A mostly helical surface, with a few loop residues, is the part of the target that this nanobody covers. The target is an Immunity protein 30 domain-containing protein from Paraburkholderia. Every structure and outcome here comes from computation, and none is measured.

Target sequence: MENLQNFIIKLTKTEILKAAKEDAIADWGDDIPITILLANIGKKTADHFEKFPADERIYIFNIIESAMIASDIDLKTPVATGLLEALYLRASSDAVRLKEIEQQLGNASREYLVEWRRWSE

Starting nanobody sequence: QVQLQESGGGLEQPGGSLRLSCATSGVISDIIEMGWYRQAPGKQRELVATFMRFDAKKYADFVEGRFTISRDNAKNTVYLQMNGLRPEDTAVYYCHAIVVDLAERTIIFYWGQGTQVTVSS

The two are predicted to dock like this:
Amino acid sequence: MENLQNFIIKLTKTEILKAAKEDAIADWGDDIPITILLANIGKKTADHFEKFPADERIYIFNIIESAMIASDIDLKTPVATGLLEALYLRASSDAVRLKEIEQQLGNASREYLVEWRRWSE
Amino acid sequence: QVQLQESGGGLEQPGGSLRLSCATSGVISDIIEMGWYRQAPGKQRELVATFMRFDAKKYADFVEGRFTISRDNAKNTVYLQMNGLRPEDTAVYYCHAIVVDLAERTIIFYWGQGTQVTVSS
Repeated sequence: MENLQNFIIKLTKTEILKAAKEDAIADWGDDIPITILLANIGKKTADHFEKFPADERIYIFNIIESAMIASDIDLKTPVATGLLEALYLRASSDAVRLKEIEQQLGNASREYLVEWRRWSE
Repeated sequence: QVQLQESGGGLEQPGGSLRLSCATSGVISDIIEMGWYRQAPGKQRELVATFMRFDAKKYADFVEGRFTISRDNAKNTVYLQMNGLRPEDTAVYYCHAIVVDLAERTIIFYWGQGTQVTVSS
């Protein structure tokens, strides 16, 4: 899965998400399911939202949006179901943080979460 | 709290068939993916097949079209139809599920206890 690997490489150029990946693998092992790895990255993106420099925040969310508009379903599916759902679930415990994260999300990412919330209610 | 219970394993001849079932119990609001891993003696656990959101399915390369994963949504049950069995398919087969836990605002991975499949002449 070349596009998925490249996606993860791009995100882990940021130190916070590099640590998130390393922590997830240390806890789970090298055979970590992709959905779980991306869910951990989503959770840490929410937890550390205020700690990212502004340019890294823009970079991270642009990479996520690029995956969501891509035609590669093997990239889009785990980003949507793992990363985005975990990001929302974690952020939803803090209304201010959730609103700020929703403002950073691109349109495709935001549309997915709206549909997911309606569908999973 | 979700529990997974596998059934359908057993002894079979090369070329034979088995159908594995994995039933869920407990409170289930939303299943991201559900499927099967296997572990042969002395080997690492490996993905066999998974059923994901939007009826997406993924198979390991070694399946080579011999296995089919399916789901009964009414029963929250996933099946693995295993045809053309080979001695190298001998392993413990583990059901897994990745679910949204709305109460805990997180994504949780569950394993079953495993069912033995043995293929020998």

Residues are numbered sequentially along each chain, not by an antibody scheme. All substitutions are in the binder's loops, CDR1, CDR2 and CDR3. Each mutant is made from and compared with the parent sequence, the best design so far, and replaces it only if the predicted effect is positive.

## Mutant 1: F54G

In CDR2, F54 rests against the target's Y112. What does F54G do?

The predicted effect is negative. Glycine makes no lasting target contact, and although the binder's D30 no longer sits near the like-charged target E85, that relief apparently cannot repay the lost aromatic packing.

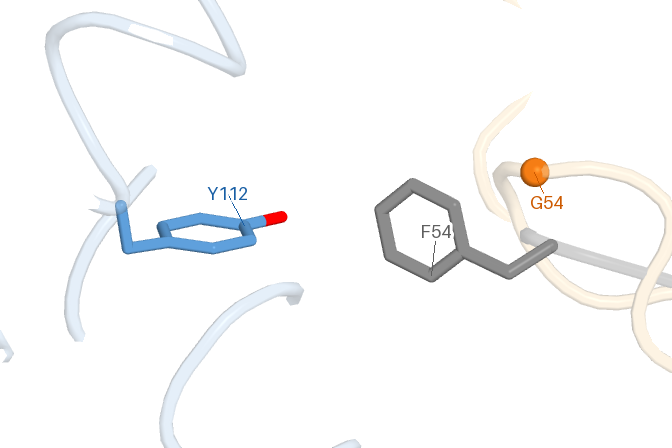
F54G is shown beside target Y112, with the old side chain gray, the new one orange and target residues blue. Throughout, dashed lines are the polar contacts of just the one model drawn; only those that persist from model to model count as bonds in the text.

## Mutant 2: I98F

I98, in CDR3, packs against T35 and I36 of the target. How does I98F fare?

It has a strongly negative predicted effect, and the nanobody can no longer be placed reliably on the target. Both side chains are hydrophobic, so the problem may be fitting a broad, rigid ring into a space suited to isoleucine.

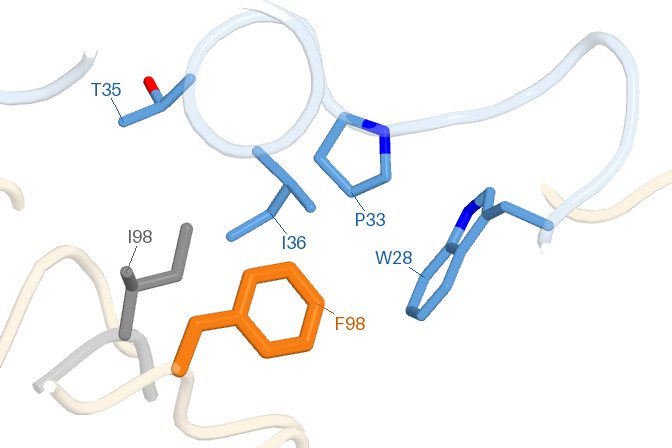
I98F is shown with target W28, P33, T35 and I36.

## Mutant 3: L102R

L102 of CDR3 only grazes the target's L89 and S120. What follows from L102R?

The predicted effect is positive, and L102R enters the parent sequence. Arginine packs against target W116 and S120 and hydrogen-bonds to S120, while the binder's I107 loses contact with target L89. The longer reach and polar tip probably turn a marginal position into a useful one.

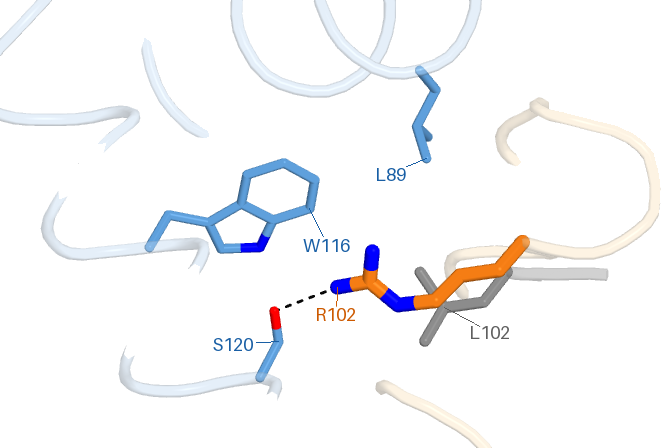
L102R is shown with target L89, W116 and S120.

## Mutant 4: E33T

In CDR1, E33 forms a hydrogen bond with the target's T35. What happens with E33T?

Here the predicted effect is strongly negative, and no dependable binding arrangement emerges. Threonine can also form hydrogen bonds, but it is shorter and uncharged, so it may be unable to stand in for the carboxylate.

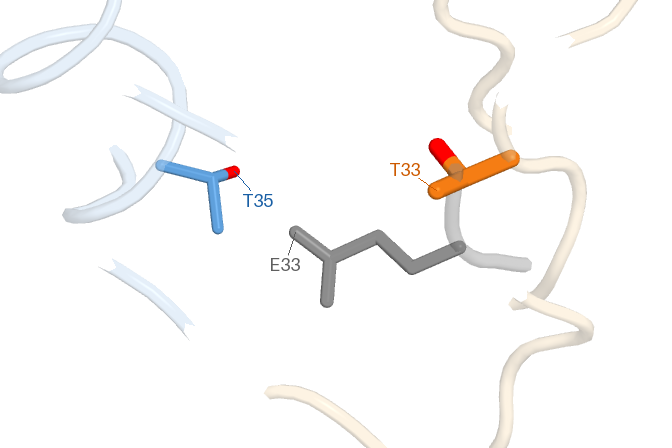
E33T is shown beside target T35.

## Mutant 5: I32V

I32, also in CDR1, lies against target T81. What is the effect of I32V?

It is predicted to be negative. Valine still touches T81, and the binder's R53 even gains packing against target E85 and W116, so the contacts do not explain the decline.

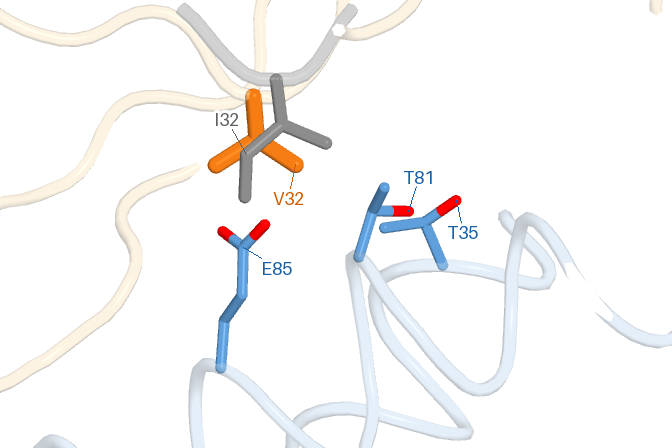
I32V is shown with target T35, T81 and E85.

## Mutant 6: I107K

The CDR3 residue I107 nestles against the target's A39, E85 and A86. How does I107K compare with the parent sequence?

The predicted effect is strongly negative, leaving the binder's position uncertain. Although E85 offers an opposite charge, lysine probably pays too much to shed water beside the nonpolar alanines.

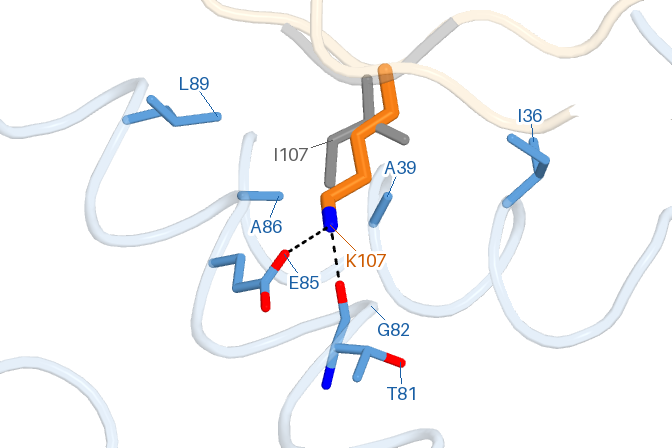
I107K is shown among target residues including A39, E85, A86 and L89.

## Mutant 7: E33H/R53P/R102L

E33 hydrogen-bonds to target T35, and R53 in CDR2 touches target T81 and forms a salt bridge with E85. R102 engages target W116 and S120. What does E33H/R53P/R102L do?

Together the substitutions have a strongly negative predicted effect, with no trustworthy model of the complex. Each loop gives up a residue that made a polar contact, and proline may also distort CDR2, but their shares in the loss cannot be separated.

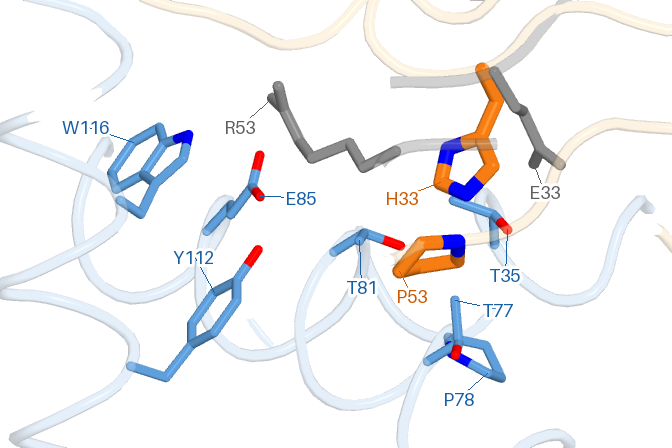
R53P and E33H are laid onto the parent's pose near target residues including T35, T81 and E85.

## Mutant 8: E33L

The parent sequence has E33 hydrogen-bonded to target T35. What comes of E33L?

A strongly negative effect is predicted, and the nanobody finds no well-defined placement. Leucine has roughly the bulk of glutamate but no polar group, which suggests that filling the space is not enough.

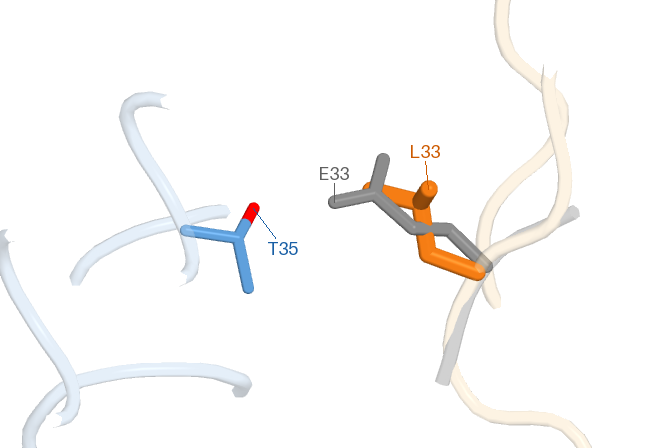
E33L is laid onto the parent's pose beside target T35.

## Mutant 9: R53Y

R53 packs against the target's T81 and pairs with its acidic E85. How does R53Y fare?

Its predicted effect is strongly negative, and the contacts can no longer be assigned with confidence. Tyrosine offers packing surface but no positive charge, so loss of the salt bridge is a likely cause.

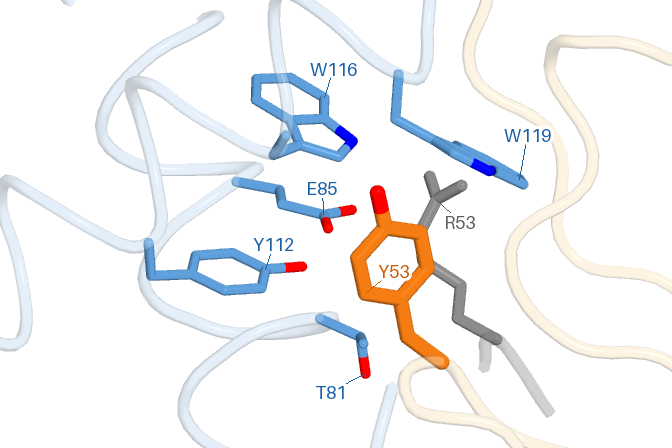
R53Y is shown with target T81, E85, Y112, W116 and W119.

## Mutant 10: F54W/I98V/I107V

F54 now touches target Y112 and W119, I98 meets target T35 and I36, and I107 covers target A39, E85 and A86. What results from F54W/I98V/I107V?

The combination's predicted effect is strongly negative, with no reliable bound structure. Each substitution keeps its chemical class, so a larger ring or shorter aliphatic side chains may spoil a close fit. No single substitution can be blamed.

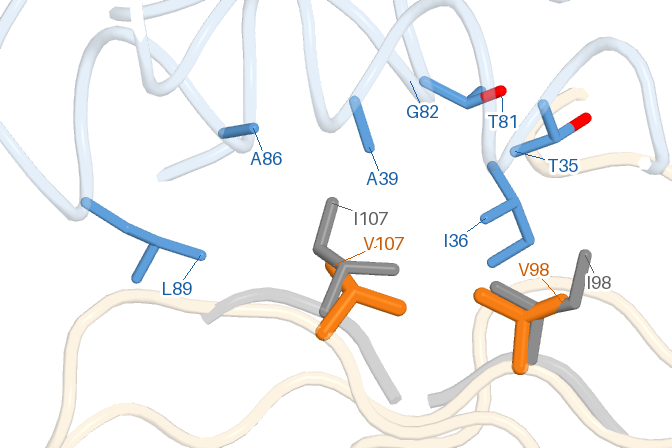
I107V and I98V are laid onto the parent's pose near target residues including T35, I36, A39 and A86.

## Mutant 11: I32L/E33M/R105E

I32 touches target T81, and E33 bonds to target T35. R105, in CDR3, lies along target L89 and S93 and hydrogen-bonds to S92. What happens with I32L/E33M/R105E?

The predicted effect is strongly negative, and the binding geometry becomes unclear. Replacing E33 could be enough, judging by E33T and E33L, so this mutant says little about leucine at position 32 or the charge reversal at 105.

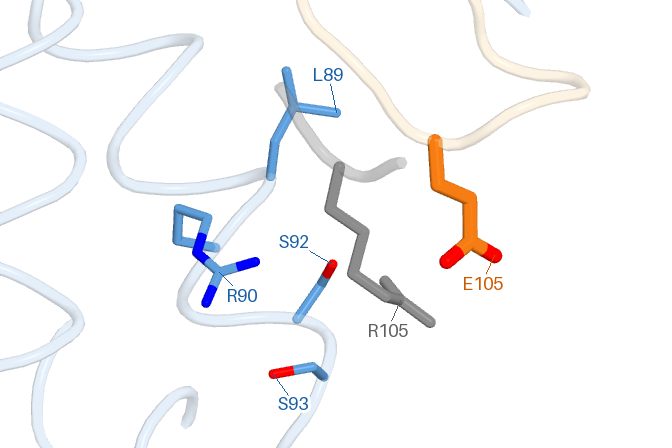
R105E is laid onto the parent's pose with target L89, R90, S92 and S93.

## Mutant 12: R102A

R102 packs against target W116 and S120, with a hydrogen bond to the latter. What does R102A do?

This substitution has a strongly negative predicted effect. Alanine keeps no consistent contact with the target, though the binder's I107 regains target L89. Reach seems to matter here: alanine falls short, leucine brushes the surface, and arginine both packs and bonds.

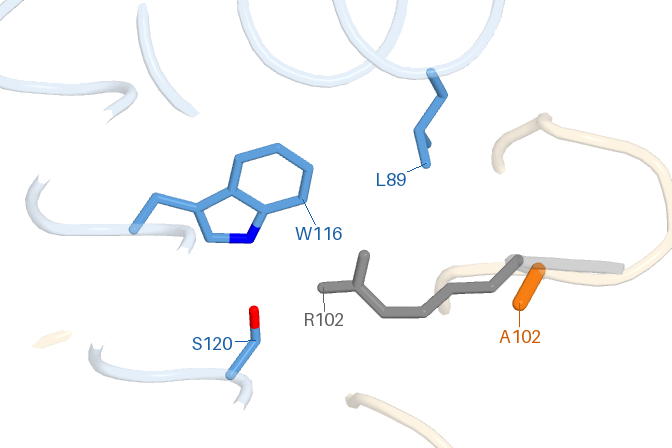
R102A is shown with target L89, W116 and S120.

## Mutant 13: D30N

D30 in CDR1 makes only glancing contact with the target's W116 and S120. How does D30N fare?

The effect is predicted to be positive, so D30N joins L102R in the parent sequence. Asparagine has no stable target contact itself, but the binder's S29 now packs against target S120, and its I107 against target G82. Removing a negative charge, which lay near target E85 in the starting design, may help the loop settle, though the evidence is indirect.

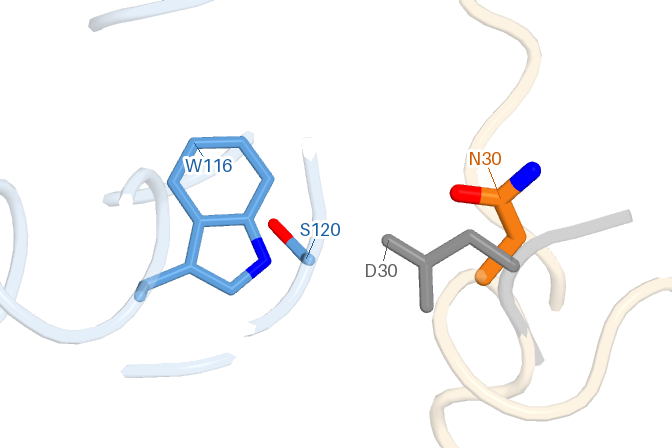
D30N is shown with target W116 and S120.

## Mutant 14: I32L/E33S/F54Y

I32 sits against target T81, E33 bonds to target T35, and F54 contacts target Y112 and W119. What follows from I32L/E33S/F54Y?

A strongly negative effect is predicted, without a convincing fit to the target. As with the other replacements of E33, loss of the carboxylate is a plausible cause, but I32L and F54Y may contribute.

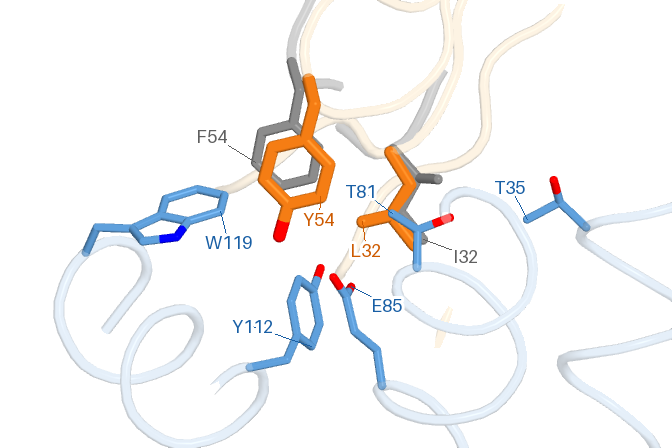
F54Y and I32L are laid onto the parent's pose with target T35, T81, E85, Y112 and W119.

## Mutant 15: R53I

R53 now packs against target T81 and W119 while keeping its salt bridge to E85. What is the effect of R53I?

It is predicted to be strongly negative, and the binder's placement is unresolved. Neither isoleucine nor tyrosine can replace arginine, which points to a need for a long, positively charged side chain facing target E85.

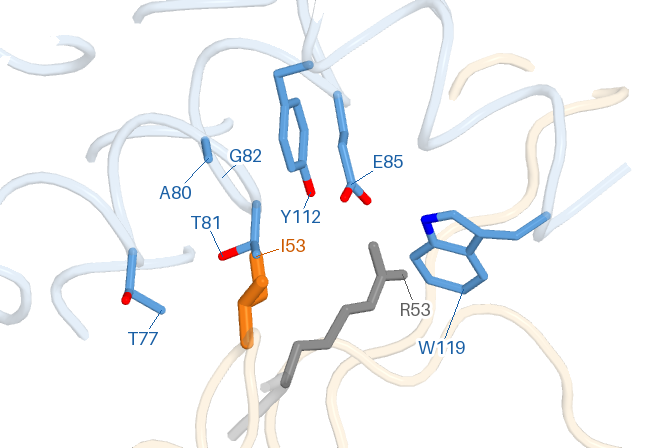
R53I is laid onto the parent's pose near target residues including T81, E85 and W119.

## Mutant 16: D55G/A56Q/T106E

D55 and A56 in CDR2 have no persistent target contact, and T106 in CDR3 just brushes target L89. What does D55G/A56Q/T106E do?

The predicted effect is positive, and all three substitutions pass into the parent sequence. Q56 hydrogen-bonds to target T77, and E106 forms salt bridges with target K43 and R90. G55 remains without a steady partner, and the binder's R53 loses its packing against target T81. The new polar contacts probably account for the gain, but the credit belongs to the group.

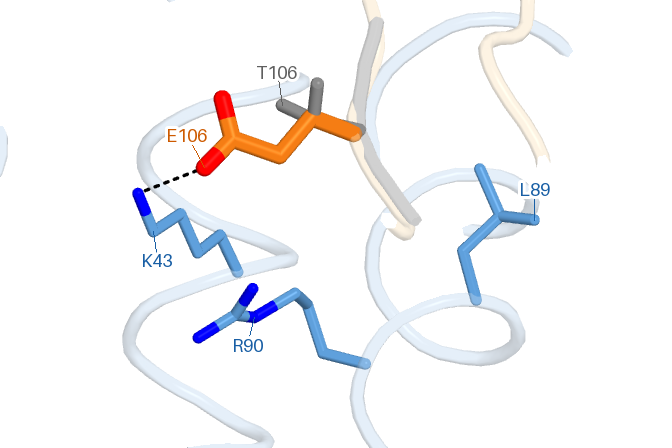
T106E is shown with target K43, L89 and R90.

## Mutant 17: E106Y

E106 pairs with the target's basic K43 and R90. How does E106Y fare?

The predicted effect is strongly negative, with no dependable model of the interface. Neutral tyrosine cannot form those salt bridges, which supports a role for the acid. Since earlier designs hold their position with threonine here, the ring's bulk may also hurt.

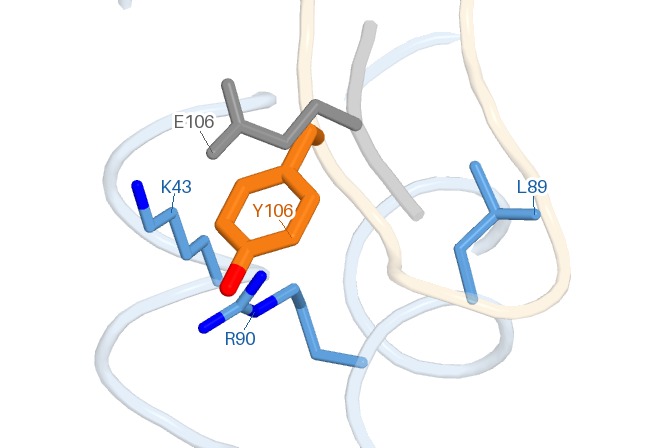
E106Y is laid onto the parent's pose with target K43, L89 and R90.

## The resulting design

The best design is mutant 16, which carries D30N/D55G/A56Q/L102R/T106E. Relative to the start, the combined predicted effect is strongly positive, and the interface is modelled with confidence.

Final sequence: QVQLQESGGGLEQPGGSLRLSCATSGVISNIIEMGWYRQAPGKQRELVATFMRFGQKKYADFVEGRFTISRDNAKNTVYLQMNGLRPEDTAVYYCHAIVVDRAEREIIFYWGQGTQVTVSS

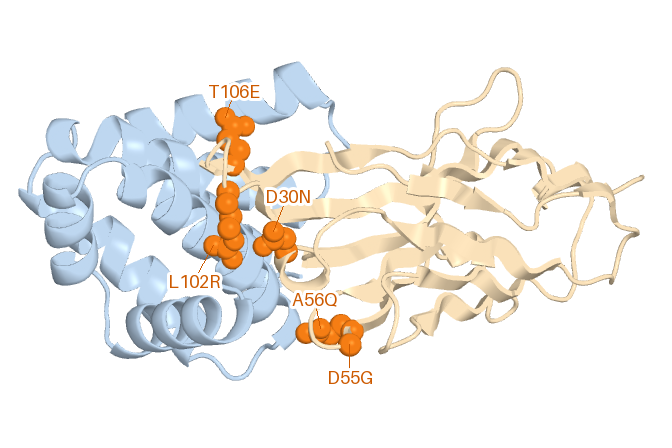
The whole final complex is shown with the target pale blue, the binder pale orange and the side chains that differ from the start as orange spheres.

## What this target wants from a binder

The predictions favor long, charged side chains at specific sites: glutamate at binder position 33 for target T35, arginine at 53 for target E85, arginine at 102 for target S120 and E121, and glutamate at 106 for target K43 and R90. Neutral asparagine is preferred to aspartate at 30. In the final model, the binder's Q56, K58 and R105 also make polar contacts with target T77, D74 and S92, respectively, though none is tested alone.

They also favor closely fitted hydrophobic residues: isoleucine at binder position 32 against target T81, at 98 against target T35 and I36, and at 107 against target A39, G82, E85 and A86, along with phenylalanine at 54 against target Y112. The binder's V100, on target L89 and W116, and F109, on target W28, P33 and I36, add packing but are never varied.

The predictions argue against replacing the binder's E33 or R53, trimming positions 32, 54 or 102, placing an aromatic ring at 98 or 106, and putting a positive charge at 107. Even a substitution within the same chemical class can lower predicted binding on this surface.